# Designing a nanobody against a ribonuclease P protein

The target is the ribonuclease P protein component from an unclassified Nitrospirota bacterium.

Target sequence: MTRRSVVSPRSTRSQHLLRNSAAIRLVFKEGRRVSCPLFTLLYRRNALDHTRVGVVVGKKLGGAVWRNRSKRRFRELARLSLPRLAAGLDLLIVPKRESVTEPGQTLRESWQALLARAKLLALGNTQ

Starting nanobody, numbered sequentially rather than by an antibody scheme: EVQLVESGGGLVQAGGSLRLSCVASGITIGDLVLAWYRQPPGNERDWVATIFGENTYYADSVKGRFTVSRDNAKNTLYLQMNSLEPEDTATYYCWDIEDNIWGQGTLVTVSS

Predicted complex (target, then binder):
């Protein structure tokens, strides 16, 4: 039985959020890039047994309210995709202006297509 | 067409300073997620700094010596490089991460 020492109940859900500055710097330093009309994805393999997702927003998305809404939309989309995502990835999502007004269905379709194209889905996972 | 053009490179003595510029055309630089990379002679490109919104990230090797900034009125990204060392010798590139657009680079040579 492999046991992980977890100090806080909330840390289990937060383990899928990419917030650590050192990890983010490694994605910028070493990550691969794929893009679609609605967003860009930077990614790298991490040394963990799970995938983490962060959202990086530029000012062209608007003020703080719009930027925070964009972060929530993409974090939720990525979270719902975790069972299908390859394990052990650090992902940074960079939304483009065009995503702000897009319906949720179009955003989901673009997300799934990009993951498939970049071979980041668990069934098509390659090292 | 979207273009990024770097300038401000040159020869400088160790301990000196330079400011690099990256001027954008066809796109608004202040809205982007932007980075500086450098390629030392005979080596691969290496990440230097990233800026988006109010956030900045720096490689450990330049932290405290280099500052990335932008001037939206001039549509220009800057890299202020202080306390330059011979190891900082490289061609410096700006990169629009979102659109995967690179500039042509500007050469910085730091002599001892």
């Amino acid at each position: 039985m492999t046991r992980r020492s977890v100090v806080s109940p909330r840390s289990t859900r937060s383990q899928h959020l990419l917030r650590n500055s050192a990890a983010i710097r490694l994605v910028f330093k070493e990550g691969r890039r794929v893009s679609c009309p609605l967003f860009t994805l930077l990614y790298r393999r991490n040394a963990l047994d799970h995938t983490r997702v962060g959202v990086v927003v530029g000012k062209k998305l608007g003020g703080a309210v719009w930027r925070n809404r964009s972060k929530r939309r993409f974090r939720e989309l990525a979270r719902l995709s975790l069972p299908r995502l390859a394990a052990g990835l650090d992902l940074l999502i960079v939304p483009k202006r065009e995503s702000v007004t897009e319906p949720g269905q179009t955003l989901r379709e673009s997300w799934q297509a990009l993951l498939a194209r970049a071979k980041l889905l668990a069934l098509g996972n390659t090292q | 067409e979207v273009q990024l053009v770097e300038s401000g490179g040159g020869l400088v003595q160790a301990g000196g300073s330079l400011r690099l510029s990256c001027v954008a055309s066809g796109i608004t630089i202040g809205d982007l997620v932007l980075a500086w990379y450098r390629q030392p002679p005979g080596n691969e490109r290496d990440w230097v700094a990233t800026i988006f919104g109010e956030n900045t990230y720096y490689a450990d090797s330049v932290k405290g010596r280099f500052t990335v900034s932008r001037d939206n009125a001039k549509n220009t990204l800057y890299l202020q490089m202080n306390s330059l060392e011979p190891e900082d010798t490289a061609t410096y590139y700006c990169w629009d991460i979102e659109d995967n657009i690179w500039g042509q680079g500007t050469l910085v040579t730091v002599s001892s």

All structures and effects on binding here are a model's predictions, not measurements.

## Trial 1

What does tyrosine in place of the binder's Phe52, in CDR2, do?

The design ranks about the same, so the starting sequence remains the running best. Both rings rest against target Val56, and the extra hydroxyl brings no evident benefit.

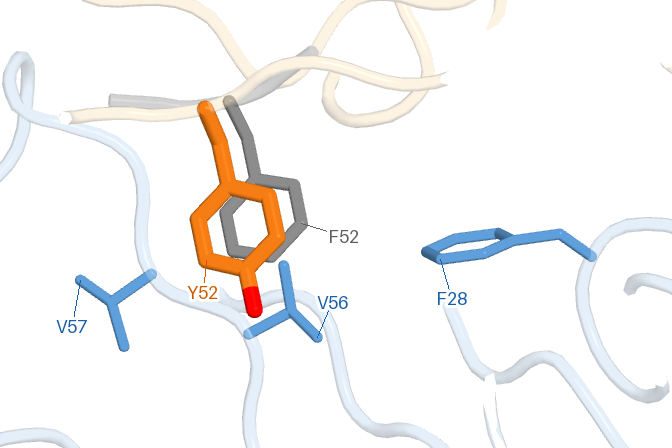
Tyrosine in place of Phe52 near Phe28, Val56 and Val57, with the old side chain gray, the new one orange and target residues blue. Each close-up shows one of several predicted models, with close polar atoms joined by dashes; the text goes by what most predictions agree on, which may be fewer bonds.

## Trial 2

How does the binder fare with valine in place of Ile97, phenylalanine in place of Asp99 and histidine in place of Asn100, all in CDR3?

It ranks far lower, with no reliable binding mode predicted. Originally, Ile97 packs against target Phe28 and Leu42, Asn100 lies against Arg33, and Asp99 only grazes the target. Shortening Ile97 may loosen that hydrophobic contact, but no mutation is isolated.

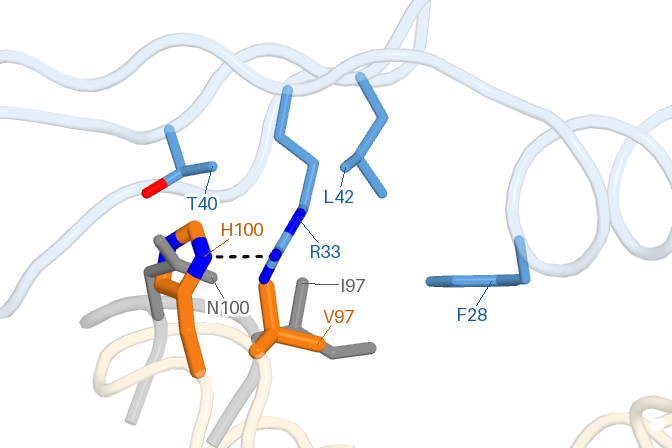
Valine in place of Ile97 and histidine in place of Asn100, with target Phe28, Arg33, Thr40 and Leu42.

## Trial 3

What about threonine in place of the binder's Ile97, alone?

This ranks far worse, and the model cannot settle on a complex. Threonine is branched like isoleucine but shorter and polar, probably a poor partner for target Phe28 and Leu42.

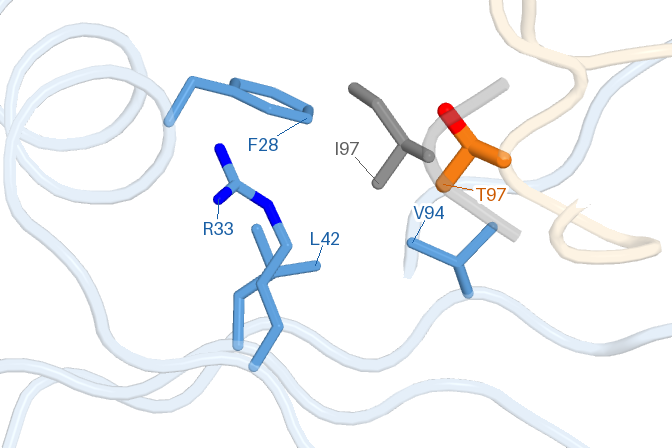
Threonine in place of Ile97, with target Phe28, Arg33, Leu42 and Val94.

## Trial 4

What follows from arginine in place of Phe52 and tyrosine in place of Asn100?

The binder ranks far lower and has no dependable placement. Arginine puts a charge where a ring met hydrophobic target Val56, while tyrosine adds bulk beside target Arg33. Either could be responsible.

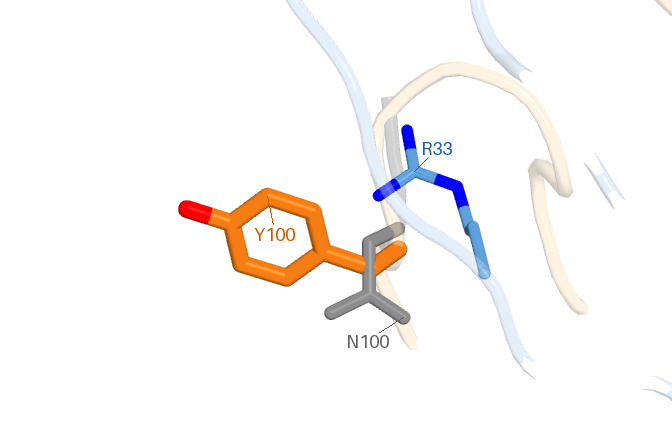
Tyrosine in place of Asn100, overlaid on the earlier pose, with target Arg33.

## Trial 5

How do glutamine in place of Tyr57 and tryptophan in place of Asp99 affect the binder?

The pair ranks far worse, leaving the complex uncertain. In CDR2, Tyr57 covers Ser21, Ile24, Arg25 and Phe28 on a target helix, a broad surface that flexible, polar glutamine probably cannot cover as well. The bulky tryptophan may also contribute.

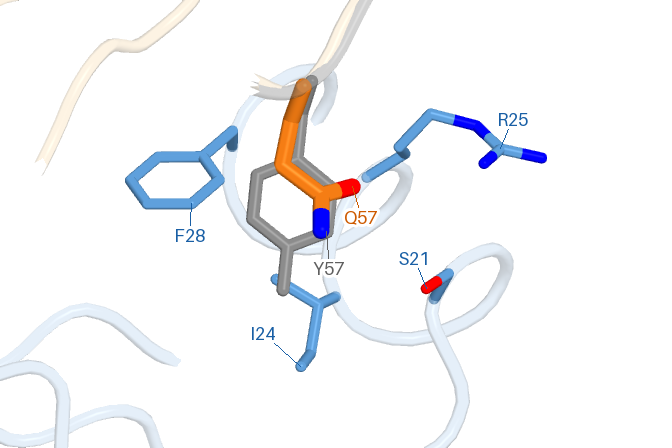
Glutamine in place of Tyr57, with target Ser21, Ile24, Arg25 and Phe28.

## Trial 6

What happens with leucine in place of the binder's Ile97?

It ranks lower. Isoleucine packs against target Phe28 and Leu42 and makes a backbone hydrogen bond to Arg33, whereas leucine only brushes them. The two are equally large and similarly hydrophobic, so shape appears to matter.

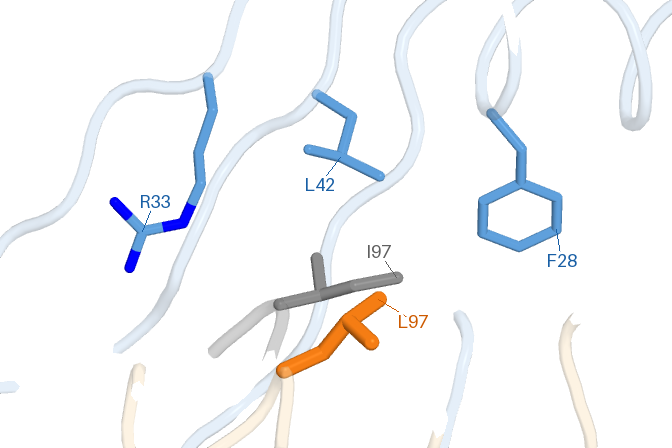
Leucine in place of Ile97, with target Phe28, Arg33 and Leu42.

## Trial 7

Where do isoleucine in place of Val33 (CDR1) and arginine in place of Gly53 (CDR2) leave the binder?

It ranks far worse, and no convincing complex emerges. Val33 sits against target Val56 and Val94, where an extra carbon might crowd it. Gly53 lies near target Lys59, which could repel arginine. The effects cannot be separated.

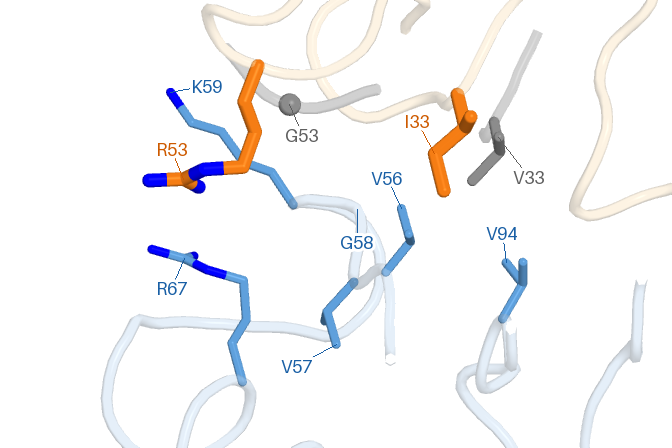
Isoleucine in place of Val33 and arginine in place of Gly53, with target Val56, Lys59, Arg67 and Val94.

## Trial 8

What comes of aspartate in place of Gly53, glycine in place of Glu98 and aspartate in place of Asn100?

The design ranks higher and becomes the running best, carrying all three forward. Where glycine hardly reached the target, binder Asp53 forms a salt bridge with Arg67. Gly98 gives up glutamate's contacts with target Lys60 and Val94 but keeps the backbone hydrogen bond to Thr40. Residue 100 shifts from target Arg33 to a hydrogen bond with Ser35. An acid facing a basic patch is a plausible, though unproven, source of the gain.

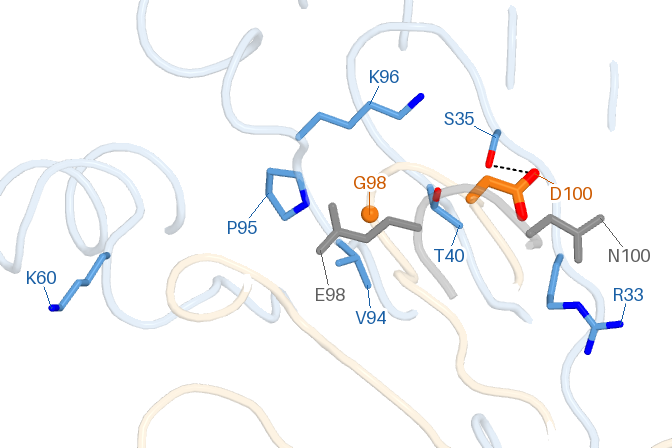
Glycine in place of Glu98 and aspartate in place of Asn100, with target Arg33, Ser35, Thr40 and Lys60.

## Trial 9

How does arginine in place of the binder's Ile97 fare?

Against the new running best it ranks far lower, without a trustworthy pose. Ile97 now nestles against target Phe28, Thr40 and Val94, a largely nonpolar site that probably suits a long, charged side chain poorly.

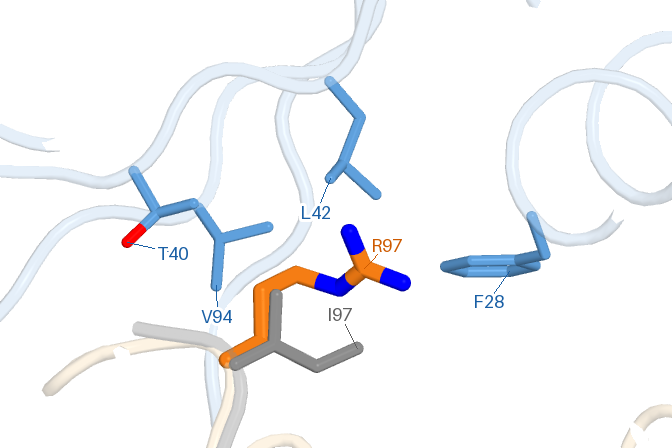
Arginine in place of Ile97, overlaid on the earlier pose, with target Phe28, Thr40, Leu42 and Val94.

## Trial 10

What is the effect of proline in place of Ile27, glutamine in place of Gly30 and arginine in place of Gly98?

The ranking is essentially unchanged, and none is kept. In CDR1, Pro27 loses a faint contact with target Arg97, while Gln30 hydrogen-bonds to it. Binder Arg98 adds packing against target Val94 and Lys96 and a backbone bond to Arg33. However, binder Ile97 loses its contacts with target Val94 and the Thr40 hydrogen bond, so gains and losses may cancel.

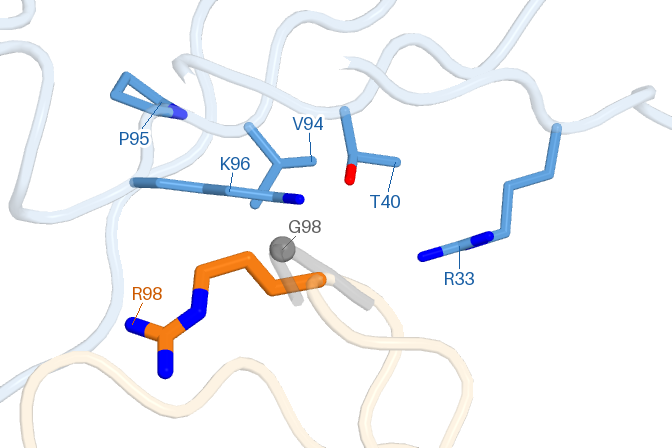
Arginine in place of Gly98, with target Arg33, Thr40, Val94 and Lys96.

## Trial 11

What does restoring asparagine in place of the binder's Asp100 do?

It ranks better and is kept in the running best. Both residues hydrogen-bond to target Ser35. Binder Trp95 gains packing against target Thr40, but several other contacts disappear, so the contacts do not explain the improvement. The gain in Trial 8 therefore probably came from Asp53, Gly98 or both.

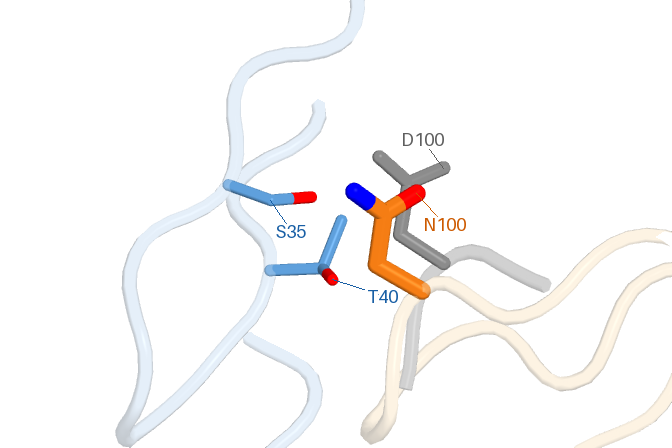
Asparagine in place of Asp100, with target Ser35 and Thr40.

## Trial 12

How do aspartate in place of Gly30, asparagine in place of Ala59 and alanine in place of Ile97 work together?

The combination ranks worse. Binder Asp30 gains a backbone hydrogen bond with target Lys59, and Asn59 stays peripheral. Ala97 keeps isoleucine's contact with target Val94 but no longer packs against Thr40. Binder Tyr57 also loses target Phe28, and binder Asp60 its salt bridge to Arg25. These losses may outweigh the gains, though no single mutation can be blamed.

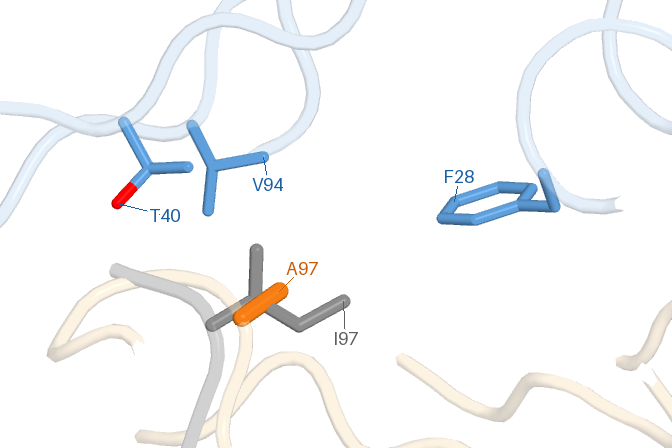
Alanine in place of Ile97, with target Phe28, Thr40 and Val94.

## Trial 13

What happens with leucine in place of the binder's Asp31, in CDR1?

The design ranks lower. Aspartate lies against target Arg97, whereas leucine rests on Lys60 and bonds through its backbone to Lys59. Removing a negative charge among these basic residues may cost more than the new contacts return.

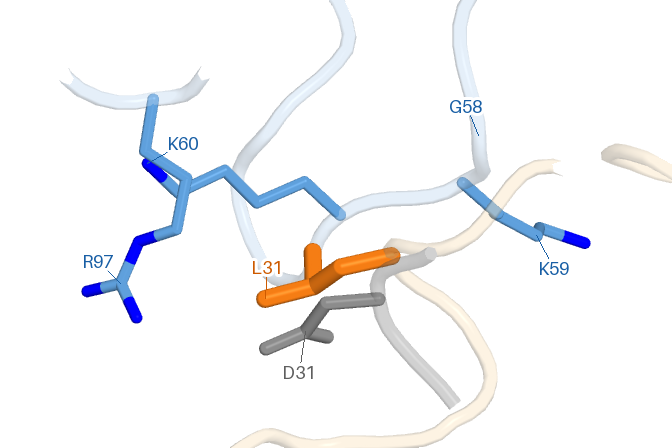
Leucine in place of Asp31, with target Gly58, Lys59, Lys60 and Arg97.

## Trial 14

What about tyrosine in place of Phe52 together with serine in place of Tyr58?

This ranks worse. Binder residue 52 still meets target Val56, and residue 58 keeps its backbone hydrogen bond to Arg25, although binder Lys63 now comes near that positive arginine. Tyr52 was neutral in the starting design, which points tentatively to Ser58.

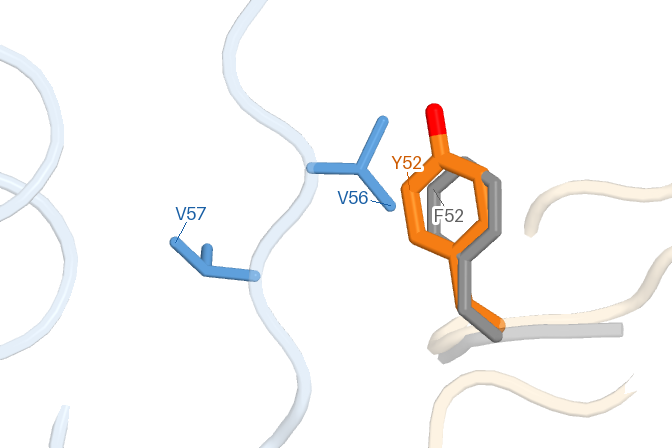
Tyrosine in place of Phe52, with target Val56 and Val57.

## Trial 15

How does the binder do with threonine in place of Phe52 and tyrosine in place of Trp95?

It ranks higher, and both mutations join the running best. Thr52 retains the contact with target Val56. In CDR3, Tyr95 trades tryptophan's packing against target Arg33, Thr40 and Leu42 for a hydrogen bond to Arg33. Binder Gly30 and Asp53 gain backbone bonds with target Lys59 and Val57, respectively. Smaller side chains may let the loops sit closer, but neither mutation is tested alone.

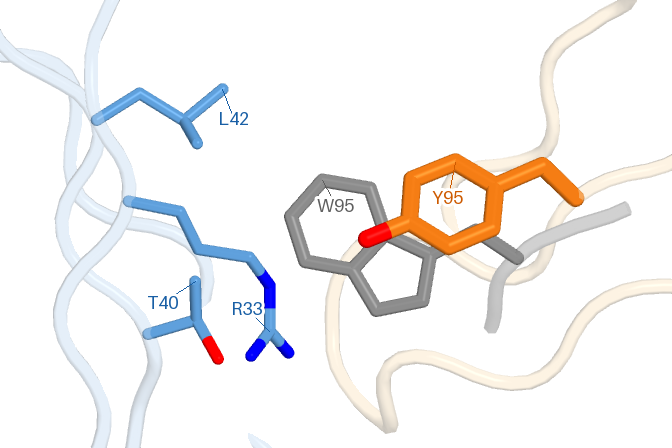
Tyrosine in place of Trp95, with target Arg33, Thr40 and Leu42.

## Trial 16

What results from leucine in place of Asp31 and aspartate in place of Gly98?

The pair ranks far worse. Binder Leu31 lies against target Lys59 and Lys60, but Asp98 loses glycine's backbone hydrogen bonds to Arg33 and Thr40. Binder Val33 and Ile97 also lose packing against target Val56 and Leu42, respectively. Leu31 already ranked lower alone, and Asp98 probably compounds the loss.

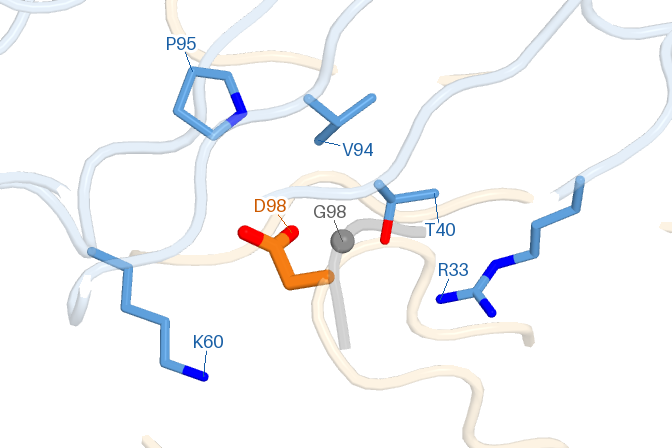
Aspartate in place of Gly98, with target Arg33, Thr40, Lys60 and Val94.

## What the target wants from a binder

The best design comes from Trial 15 and ranks far higher than the start, with a confidently predicted interface. It carries Thr52, Asp53, Tyr95 and Gly98.

Final sequence: EVQLVESGGGLVQAGGSLRLSCVASGITIGDLVLAWYRQPPGNERDWVATITDENTYYADSVKGRFTVSRDNAKNTLYLQMNSLEPEDTATYYCYDIGDNIWGQGTLVTVSS

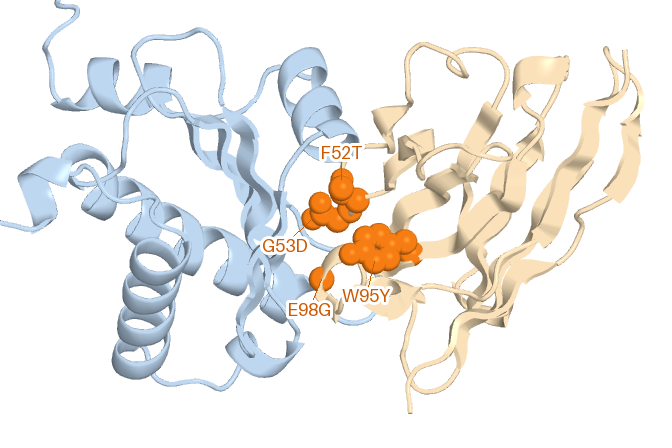
The final complex, with the target pale blue, the binder pale orange and side chains that differ from the start as orange spheres.

The predictions favor hydrophobic packing around target Phe28, supplied by binder Trp47, Thr50, Tyr57 and Ile97. Isoleucine appears particularly well suited to position 97, since every variant replacing it ranks lower. Binder Val33 and Thr52 cover target Val56, where an aromatic ring seems unnecessary.

Around this core, they favor acids facing basic residues: binder Asp46 with target Lys29, Asp60 with Arg25, and Asp53 and Glu54 with Lys71. In CDR3, they favor Tyr95 hydrogen-bonding to target Arg33, a neutral Asn100, and a residue at 98, such as glycine, that preserves backbone bonds to target Arg33 and Thr40.

The predictions argue against replacing binder Ile97 or putting leucine at 31. With less certainty, because these mutations come only in combinations, they also disfavor arginine at 52 or 53, bulky aromatics at 99, aspartate at 98, and losing Tyr57 or Tyr58.